# Side-chain swaps in a nanobody against ribosomal protein L35Ae

The target was ribosomal protein L35Ae from Ascomycota.

Target sequence: MGSEKAGSGHRLYVKGRHLCHQRGKRTSNPNTSLIKIEGVDDPTAASFYFGKKVAFVYRGKKEIRGTKIRVIWGKVTRSHGNSGVVRAQFRHNLPAKSFGAMVRIMLYPSSI

Starting nanobody, numbered sequentially rather than by an antibody scheme: EVQLVESGGGLVQAGGSLRLSCVASGITLRNNQNAWYRQPPGNERDWVATIRDGNTMYADSVKGRFTVSRDNAKNTLYLQMNSLEPEDTATYYCWDVDHDIWGQGTLVTVSS

Backbone model:
């Protein structure tokens, strides 16, 4: 299901924001993005999300498979710093124009 | 001690201008990703602008009105804010992405 729903008390995901890319000489992992997860303000709280899938959902110009909605999938890997920011490795680099954009961190991969 | 200190905030009339400064100590801003975020009263932090390697990026809401820059000799990040609107009212924070260091913020109030 590609649409967000106000639910009966279970959210399928939590919101996050794509803050920036992480790049540096100490890592060969150029597809790393920094994510601020809603309500997460320290590394301990951030650790709950390690391994969770992250979706960047955007609208493409060309219709593919009956829709213009596109998703770039990633995974939360570790904390970044001490303010609760996390690193996420995406299958494709998120565009710089997506800084500040919403991402979705999946809580439950089941179809509940 | 590593810190970022914002200044230049204040009360300004709609249509006016302000220039925010963020002075770094204990780290060098040169070659880092630096960003401005803002937190409107009662809301979450929103991305404003990012500078990396001389490239600048802006949120759509501030494009054409705000300019981010960095003076490496003074180790200072700037935000020039023109054509201010009441919705620009917020506490503005600077962020050194690579070290995950945030300033304490400077309040900007735009009166109508």
């Amino acid at each position: 299901m590609g649409s967000e729903k106000a639910g009966s008390g279970h959210r399928l995901y939590v919101k996050g924001r794509h803050l920036c890319h992480q790049r540096g000489k100490r890592t060969s992992n150029p597809n790393t993005s920094l994510i601020k997860i809603e309500g997460v303000d320290d590394p301990t709280a951030a650790s709950f999300y390690f391994g969770k899938k992250v979706a960047f959902v955007y609208r493409g110009k060309k219709e593919i498979r009956g829709t213009k909605i596109r998703v770039i999938w990633g995974k939360v890997t570790r904390s970044h710093g001490n303010s609760g920011v996390v690193r996420a490795q995406f299958r494709h680099n998120l565009p710089a124009k997506s800084f500040g954009a919403m991402v979705r961190i999946m809580l439950y991969p089941s179809s509940i | 001690e590593v810190q970022l200190v914002e200044s230049g905030g204040g009360l300004v009339q709609a249509g006016g201008s302000l220039r925010l400064s963020c002075v770094a100590s204990g780290i060098t801003l040169r070659n880092n990703q630096n960003a401005w975020y803002r937190q409107p009263p009662g809301n979450e932090r929103d991305w404003v602008a990012t500078i990396r390697d001389g490239n600048t990026m802006y949120a759509d809401s501030v494009k054409g009105r705000f300019t981010v820059s960095r003076d490496n000799a003074k180790n200072t990040l700037y935000l020039q804010m023109n054509s201010l609107e009441p919705e620009d009212t917020a506490t503005y924070y600077c962020w050194d992405v690579d070290h995950d260091i945030w300033g304490q913020g400077t309040l900007v109030t735009v009166s109508s």

Every structure and binding outcome here was computed, and none was measured.

## 1. Val97 to Ser, Asp100 to Tyr

In the binder's CDR3 loop, Val97 rested against target Cys20, while Asp100 hydrogen-bonded to target Asn82 and Ser83. With Ser and Tyr in their places, the predicted grip loosened sharply. No reliable pose emerged, so neither swap could be singled out.

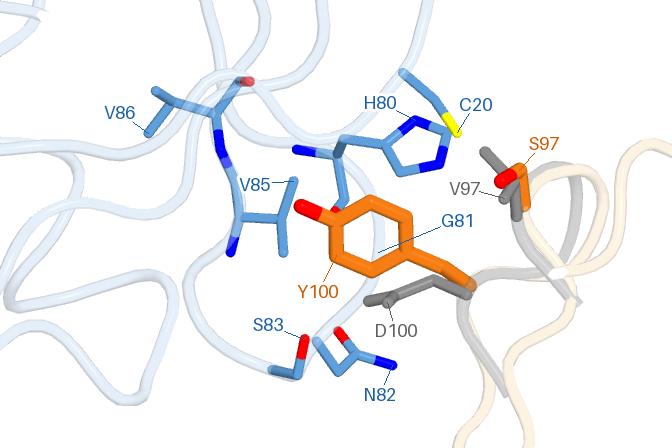
Val97 to Ser and Asp100 to Tyr, overlaid on the earlier pose, with old side chains gray, new ones orange and target residues, including Cys20, Asn82 and Ser83, blue. Each close-up shows one of several predicted models, with close polar atoms joined by dashes; some don't hold up in repeat predictions, and the text doesn't count them.

## 2. Gln33 to Gly, Met57 to Gly

Gln33 in CDR1 touched target Cys20 and hydrogen-bonded to the His21 backbone, while Met57 in CDR2 lay against target Ala96 and Phe99. The double-glycine candidate won on predicted affinity and became the running best.

Neither glycine made much contact, and the binder shifted, its Trp47 replacing Tyr37 and Trp95 against target Leu19. Shedding bulk may have let it settle better, though the swaps' separate roles remained unknown.

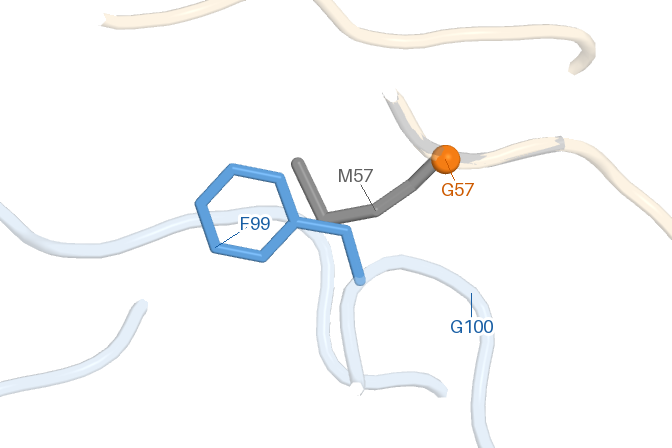
Met57 to Gly near target Phe99 and Gly100, with the old binder overlaid on the new pose.

## 3. Arg52 to Gln

Arg52 in CDR2 touched target Cys20 and Arg23 and hydrogen-bonded to the backbones of His21 and Thr27. With Gln introduced, predicted affinity rose, and the swap was kept.

Gln52 retained the His21 bond and nestled against target Cys20, His21 and Phe99, while binder Trp95 returned to target Leu19. The neutral amide probably preserved useful hydrogen bonding without pressing a positive charge against Arg23.

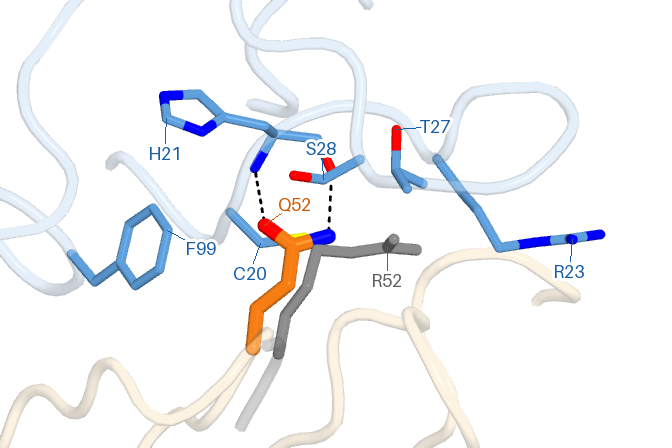
Arg52 to Gln among target Cys20, His21, Arg23 and Phe99.

## 4. Asp53 to Leu, Gly57 to Trp

In CDR2, Asp53 hydrogen-bonded to target Ser28, and Gly57 grazed target Phe99. Introducing Leu and Trp greatly decreased predicted affinity.

Trp57 reached target Ala96 and Phe99, but the pose moved, and Leu53 only brushed target Arg23. The lost hydrogen bond, the restored bulk at position 57, or both may have been responsible.

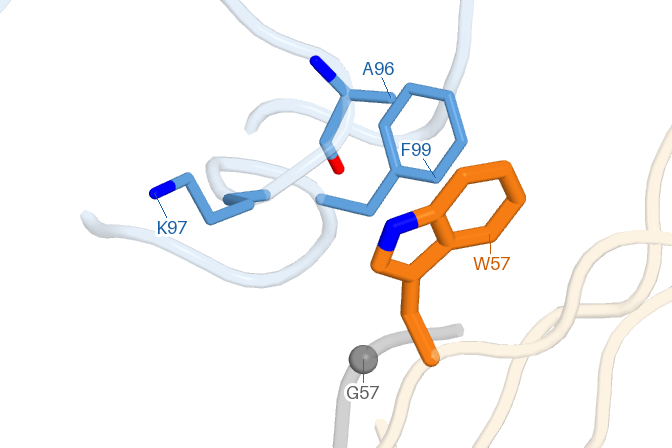
Gly57 to Trp beside target Ala96, Lys97 and Phe99.

## 5. Thr50 to Tyr, Asp53 to Glu

Thr50 in CDR2 sat against target Phe99, and Asp53 bonded to target Ser28. Following the swaps to Tyr and Glu, computed affinity dropped far below the running best.

The binder's placement became uncertain. Both replacements were larger, so crowding was plausible, but no contacts could confirm it.

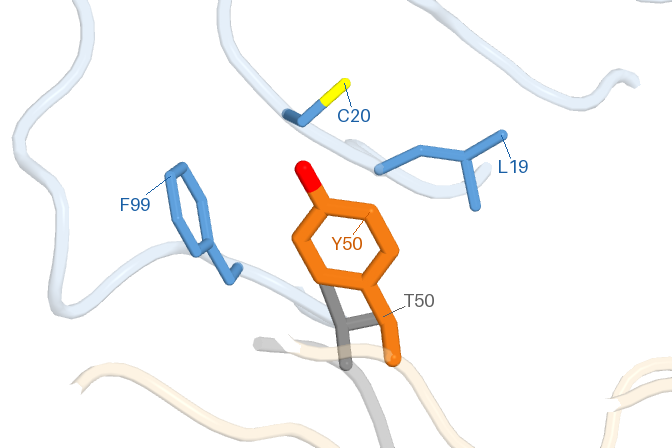
Thr50 to Tyr near target Leu19, Cys20 and Phe99.

## 6. Gln52 to Lys, Asp100 to Ala

Binder Gln52 bonded to the target's His21 backbone, and binder Asp100 to its Asn82 and Ser83. The modelled grip of the candidate carrying Lys and Ala loosened greatly, with no trustworthy pose.

Lys restored a positive charge near target Arg23, while Ala removed a hydrogen-bonding side chain. Either could have hurt.

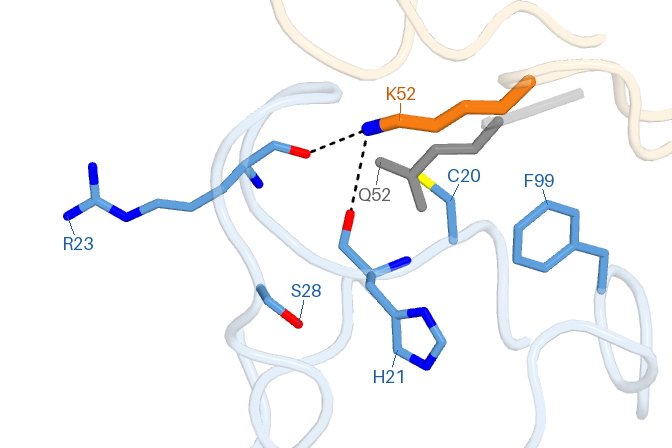
Gln52 to Lys near target His21, Arg23 and Phe99.

## 7. Thr50 to Ile, Gln52 to Asp

Both original CDR2 residues touched target Phe99, with Gln52 also meeting Cys20 and His21. Against the running best, this candidate lost heavily on predicted affinity.

It could not be placed reliably. Ile lacks threonine's hydroxyl, and Asp is shorter than Gln and lacks its hydrogen-bond donor, so either may have spoiled the fit.

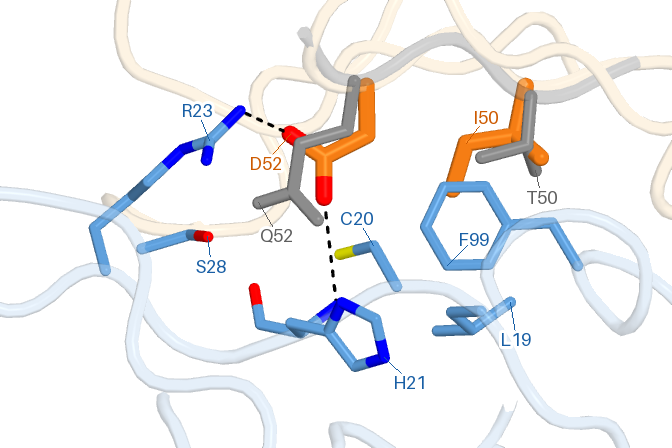
Thr50 to Ile and Gln52 to Asp near target Leu19, His21 and Phe99.

## 8. Asn55 to Ser, Asp100 to Gly

Asn55 in CDR2 leaned on target Ala96 and Phe99, while Asp100 engaged the target loop from Gly81 to Ser83. With Ser and Gly introduced, predicted affinity fell steeply.

Ser55 kept only Phe99, and Gly100 merely skimmed Ser83. Losing the aspartate's hydrogen bonds was a likely cost, although Ser55 may have contributed.

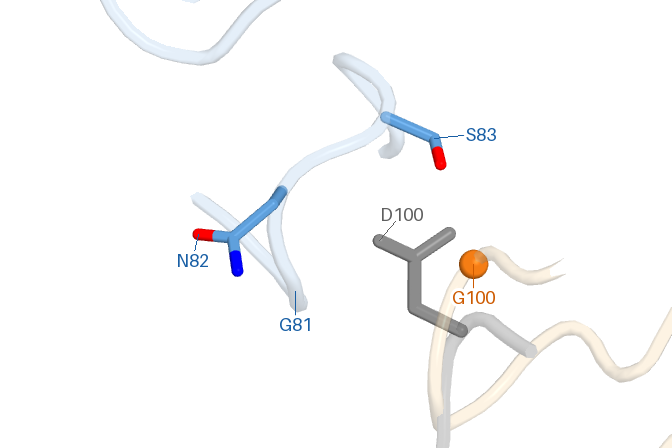
Asp100 to Gly beside target Gly81, Asn82 and Ser83.

## 9. Gln52 to Met, Asp53 to Pro

These CDR2 neighbours hydrogen-bonded to target His21 and Ser28, respectively. Introducing Met and Pro sharply decreased computed affinity.

No dependable pose was found. Neither new side chain offers the old polar group, and proline restricts the backbone, so lost bonds or a distorted loop were possible causes.

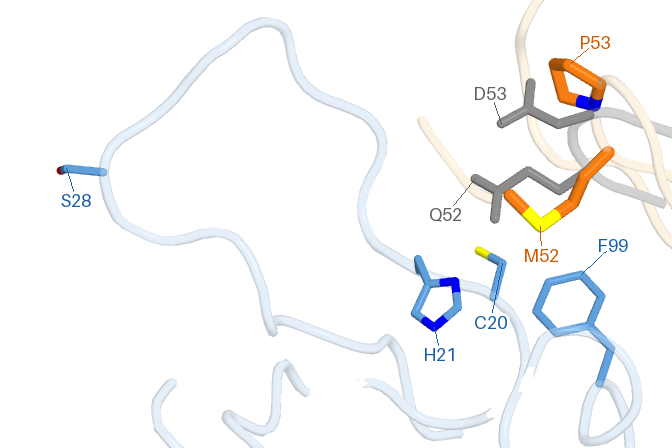
Gln52 to Met and Asp53 to Pro near target His21, Ser28 and Phe99.

## 10. Asp98 to Ala, His99 to Asn

In CDR3, Asp98 touched target Arg23 and bonded to its backbone, while His99 hardly reached that residue. Following the swaps to Ala and Asn, predicted affinity increased, and both joined the running best.

Ala98 still touched Arg23 and kept its own backbone bond to target His80, while Asn99 hydrogen-bonded to Arg23. Elsewhere, binder Asn31 and Thr50 gained bonds to the target backbone at Lys25 and Leu19. A better polar fit may explain the gain, but neither swap was tested alone.

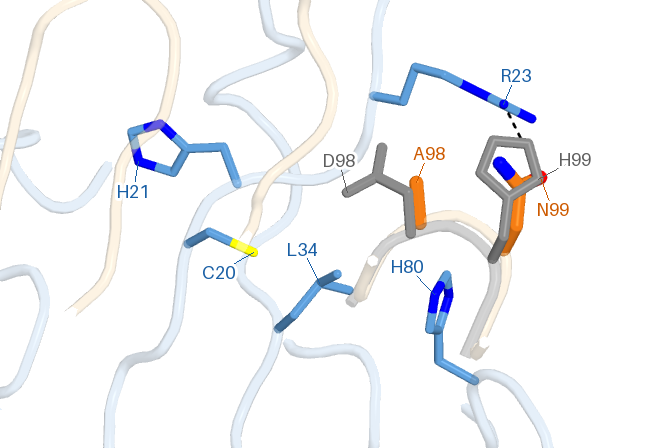
Asp98 to Ala and His99 to Asn near target Arg23 and His80.

## 11. Gly33 to Asn, Asp100 to Tyr

Binder Gly33 had only glancing contact with target Cys20, and Asp100 still bonded to target Asn82 and Ser83. With Asn and Tyr, the predicted grip loosened drastically.

The pose was unresolved. An aromatic ring probably suited that loop poorly, though added bulk at position 33 could also have mattered.

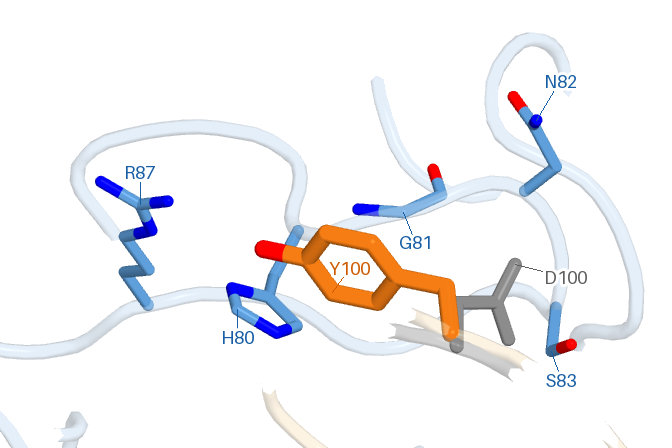
Asp100 to Tyr, overlaid on the earlier pose, near target Gly81, Asn82 and Ser83.

## 12. Arg30 to Pro

Arg30 in CDR1 had no consistent contact with the target. Against the running best, the Pro candidate lost on predicted affinity.

Pro30 brushed target Arg23, and binder Asp53 gained a salt bridge to that residue, but binder Asn31 let go of target Lys25 and Thr27. Proline may have reshaped CDR1 at its neighbour's expense.

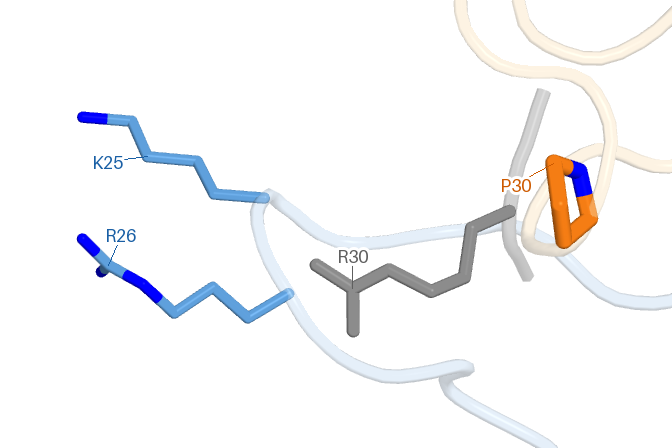
Arg30 to Pro near target Lys25 and Arg26.

## 13. Val97 to His

Binder Val97 rested on target Cys20, its backbone bonded to target His80. With His introduced, modelled affinity fell a long way.

His97 kept both contacts and added target Leu34, yet binder Asn31 lost target Lys25 and Thr27. The larger, more polar ring may have nudged the binder out of its better fit.

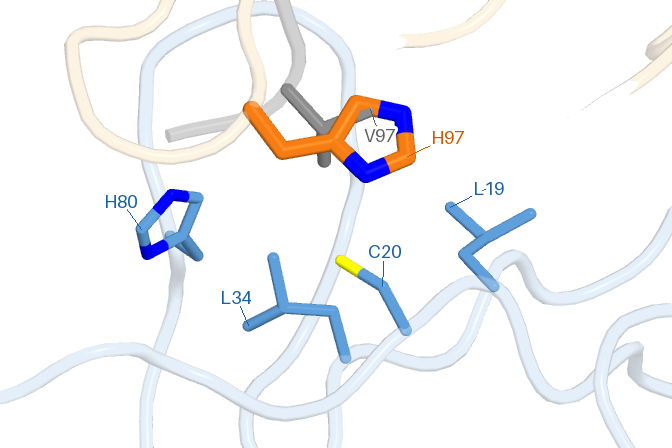
Val97 to His among target Leu19, Cys20, Leu34 and His80.

## 14. Asp100 to Leu

Binder Asp100 lay against target Gly81 and hydrogen-bonded to Ser83 and the Asn82 backbone. Introducing Leu greatly decreased predicted affinity and left no convincing pose.

This candidate isolated position 100. Leu is branched like Asp, but its side chain cannot accept hydrogen bonds. A need for that chemistry would also fit the Tyr, Ala and Gly candidates.

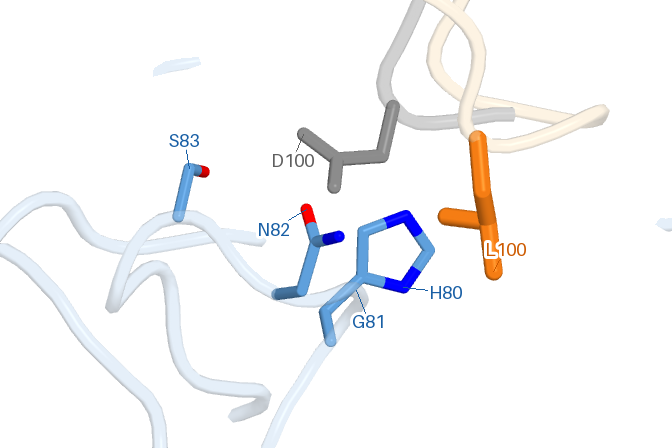
Asp100 to Leu beside target Gly81, Asn82 and Ser83.

## 15. Trp95 to His

Trp95 in CDR3 covered Leu19 and Val85 on the target's strands. Following the swap to His, computed affinity sank far below the running best.

His95 made no lasting target contact. Its smaller, more polar ring probably could not span this hydrophobic patch.

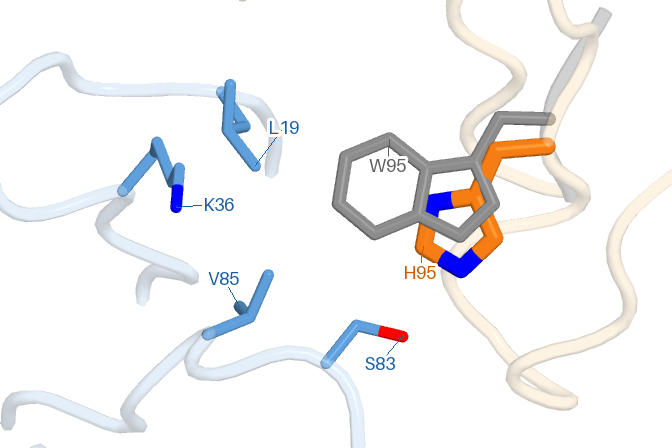
Trp95 to His near target Leu19, Lys36 and Val85.

## 16. Gln52 to Ser

Binder Gln52 bonded to the target's His21 backbone and touched Ser28 and Phe99. The predicted grip of the Ser candidate loosened severely.

Ser52 kept only Phe99. Although polar, serine was probably too short to reach the backbone that both Arg and Gln had engaged.

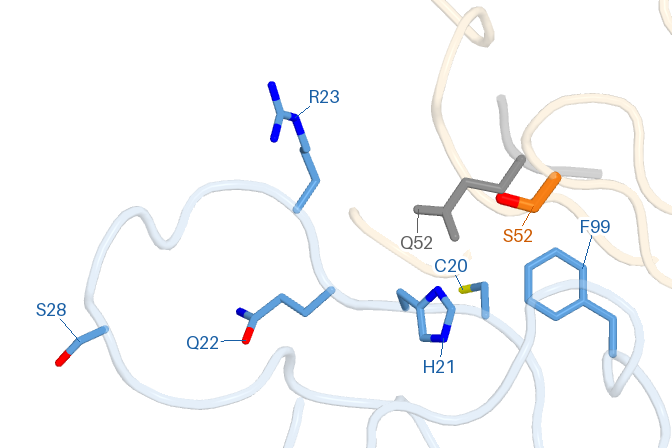
Gln52 to Ser near target His21, Ser28 and Phe99.

## What this target wants

The best design came from candidate 10 and carried Gln33 to Gly, Arg52 to Gln, Met57 to Gly, Asp98 to Ala and His99 to Asn. It was predicted to bind far better than the start, with a confidently modelled interface.

Final sequence: EVQLVESGGGLVQAGGSLRLSCVASGITLRNNGNAWYRQPPGNERDWVATIQDGNTGYADSVKGRFTVSRDNAKNTLYLQMNSLEPEDTATYYCWDVANDIWGQGTLVTVSS

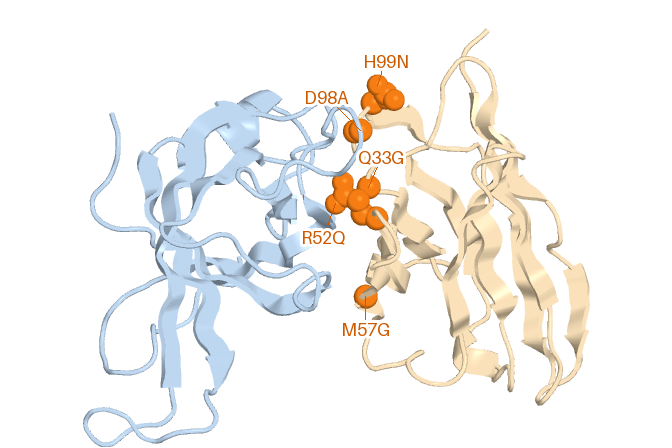
The final complex, with the target pale blue, the binder pale orange and side chains changed from the start as orange spheres.

The predictions favored four binder residues most clearly, each supported by a single swap. Asp100 supplied a compact hydrogen-bond acceptor for target Asn82 and Ser83. Gln52 offered a neutral amide long enough to reach the target's His21 backbone. Trp95 laid a large aromatic ring over target Leu19 and Val85, and Val97 fitted a small hydrophobic group against target Cys20.

Paired swaps gave less specific support for binder glycines at 33 and 57, Ala98 and Asn99 beside target Arg23, Asp53 at target Ser28, and Thr50 and Asn55 around target Phe99. Framework Trp47 also covered Phe99 but was never varied.

The predictions argued against stripping the carboxylate from position 100, putting a charged or short residue at 52, shrinking 95, enlarging 97 or placing proline at 30. They also suggested that a new contact is a poor trade when it costs hydrogen bonds elsewhere.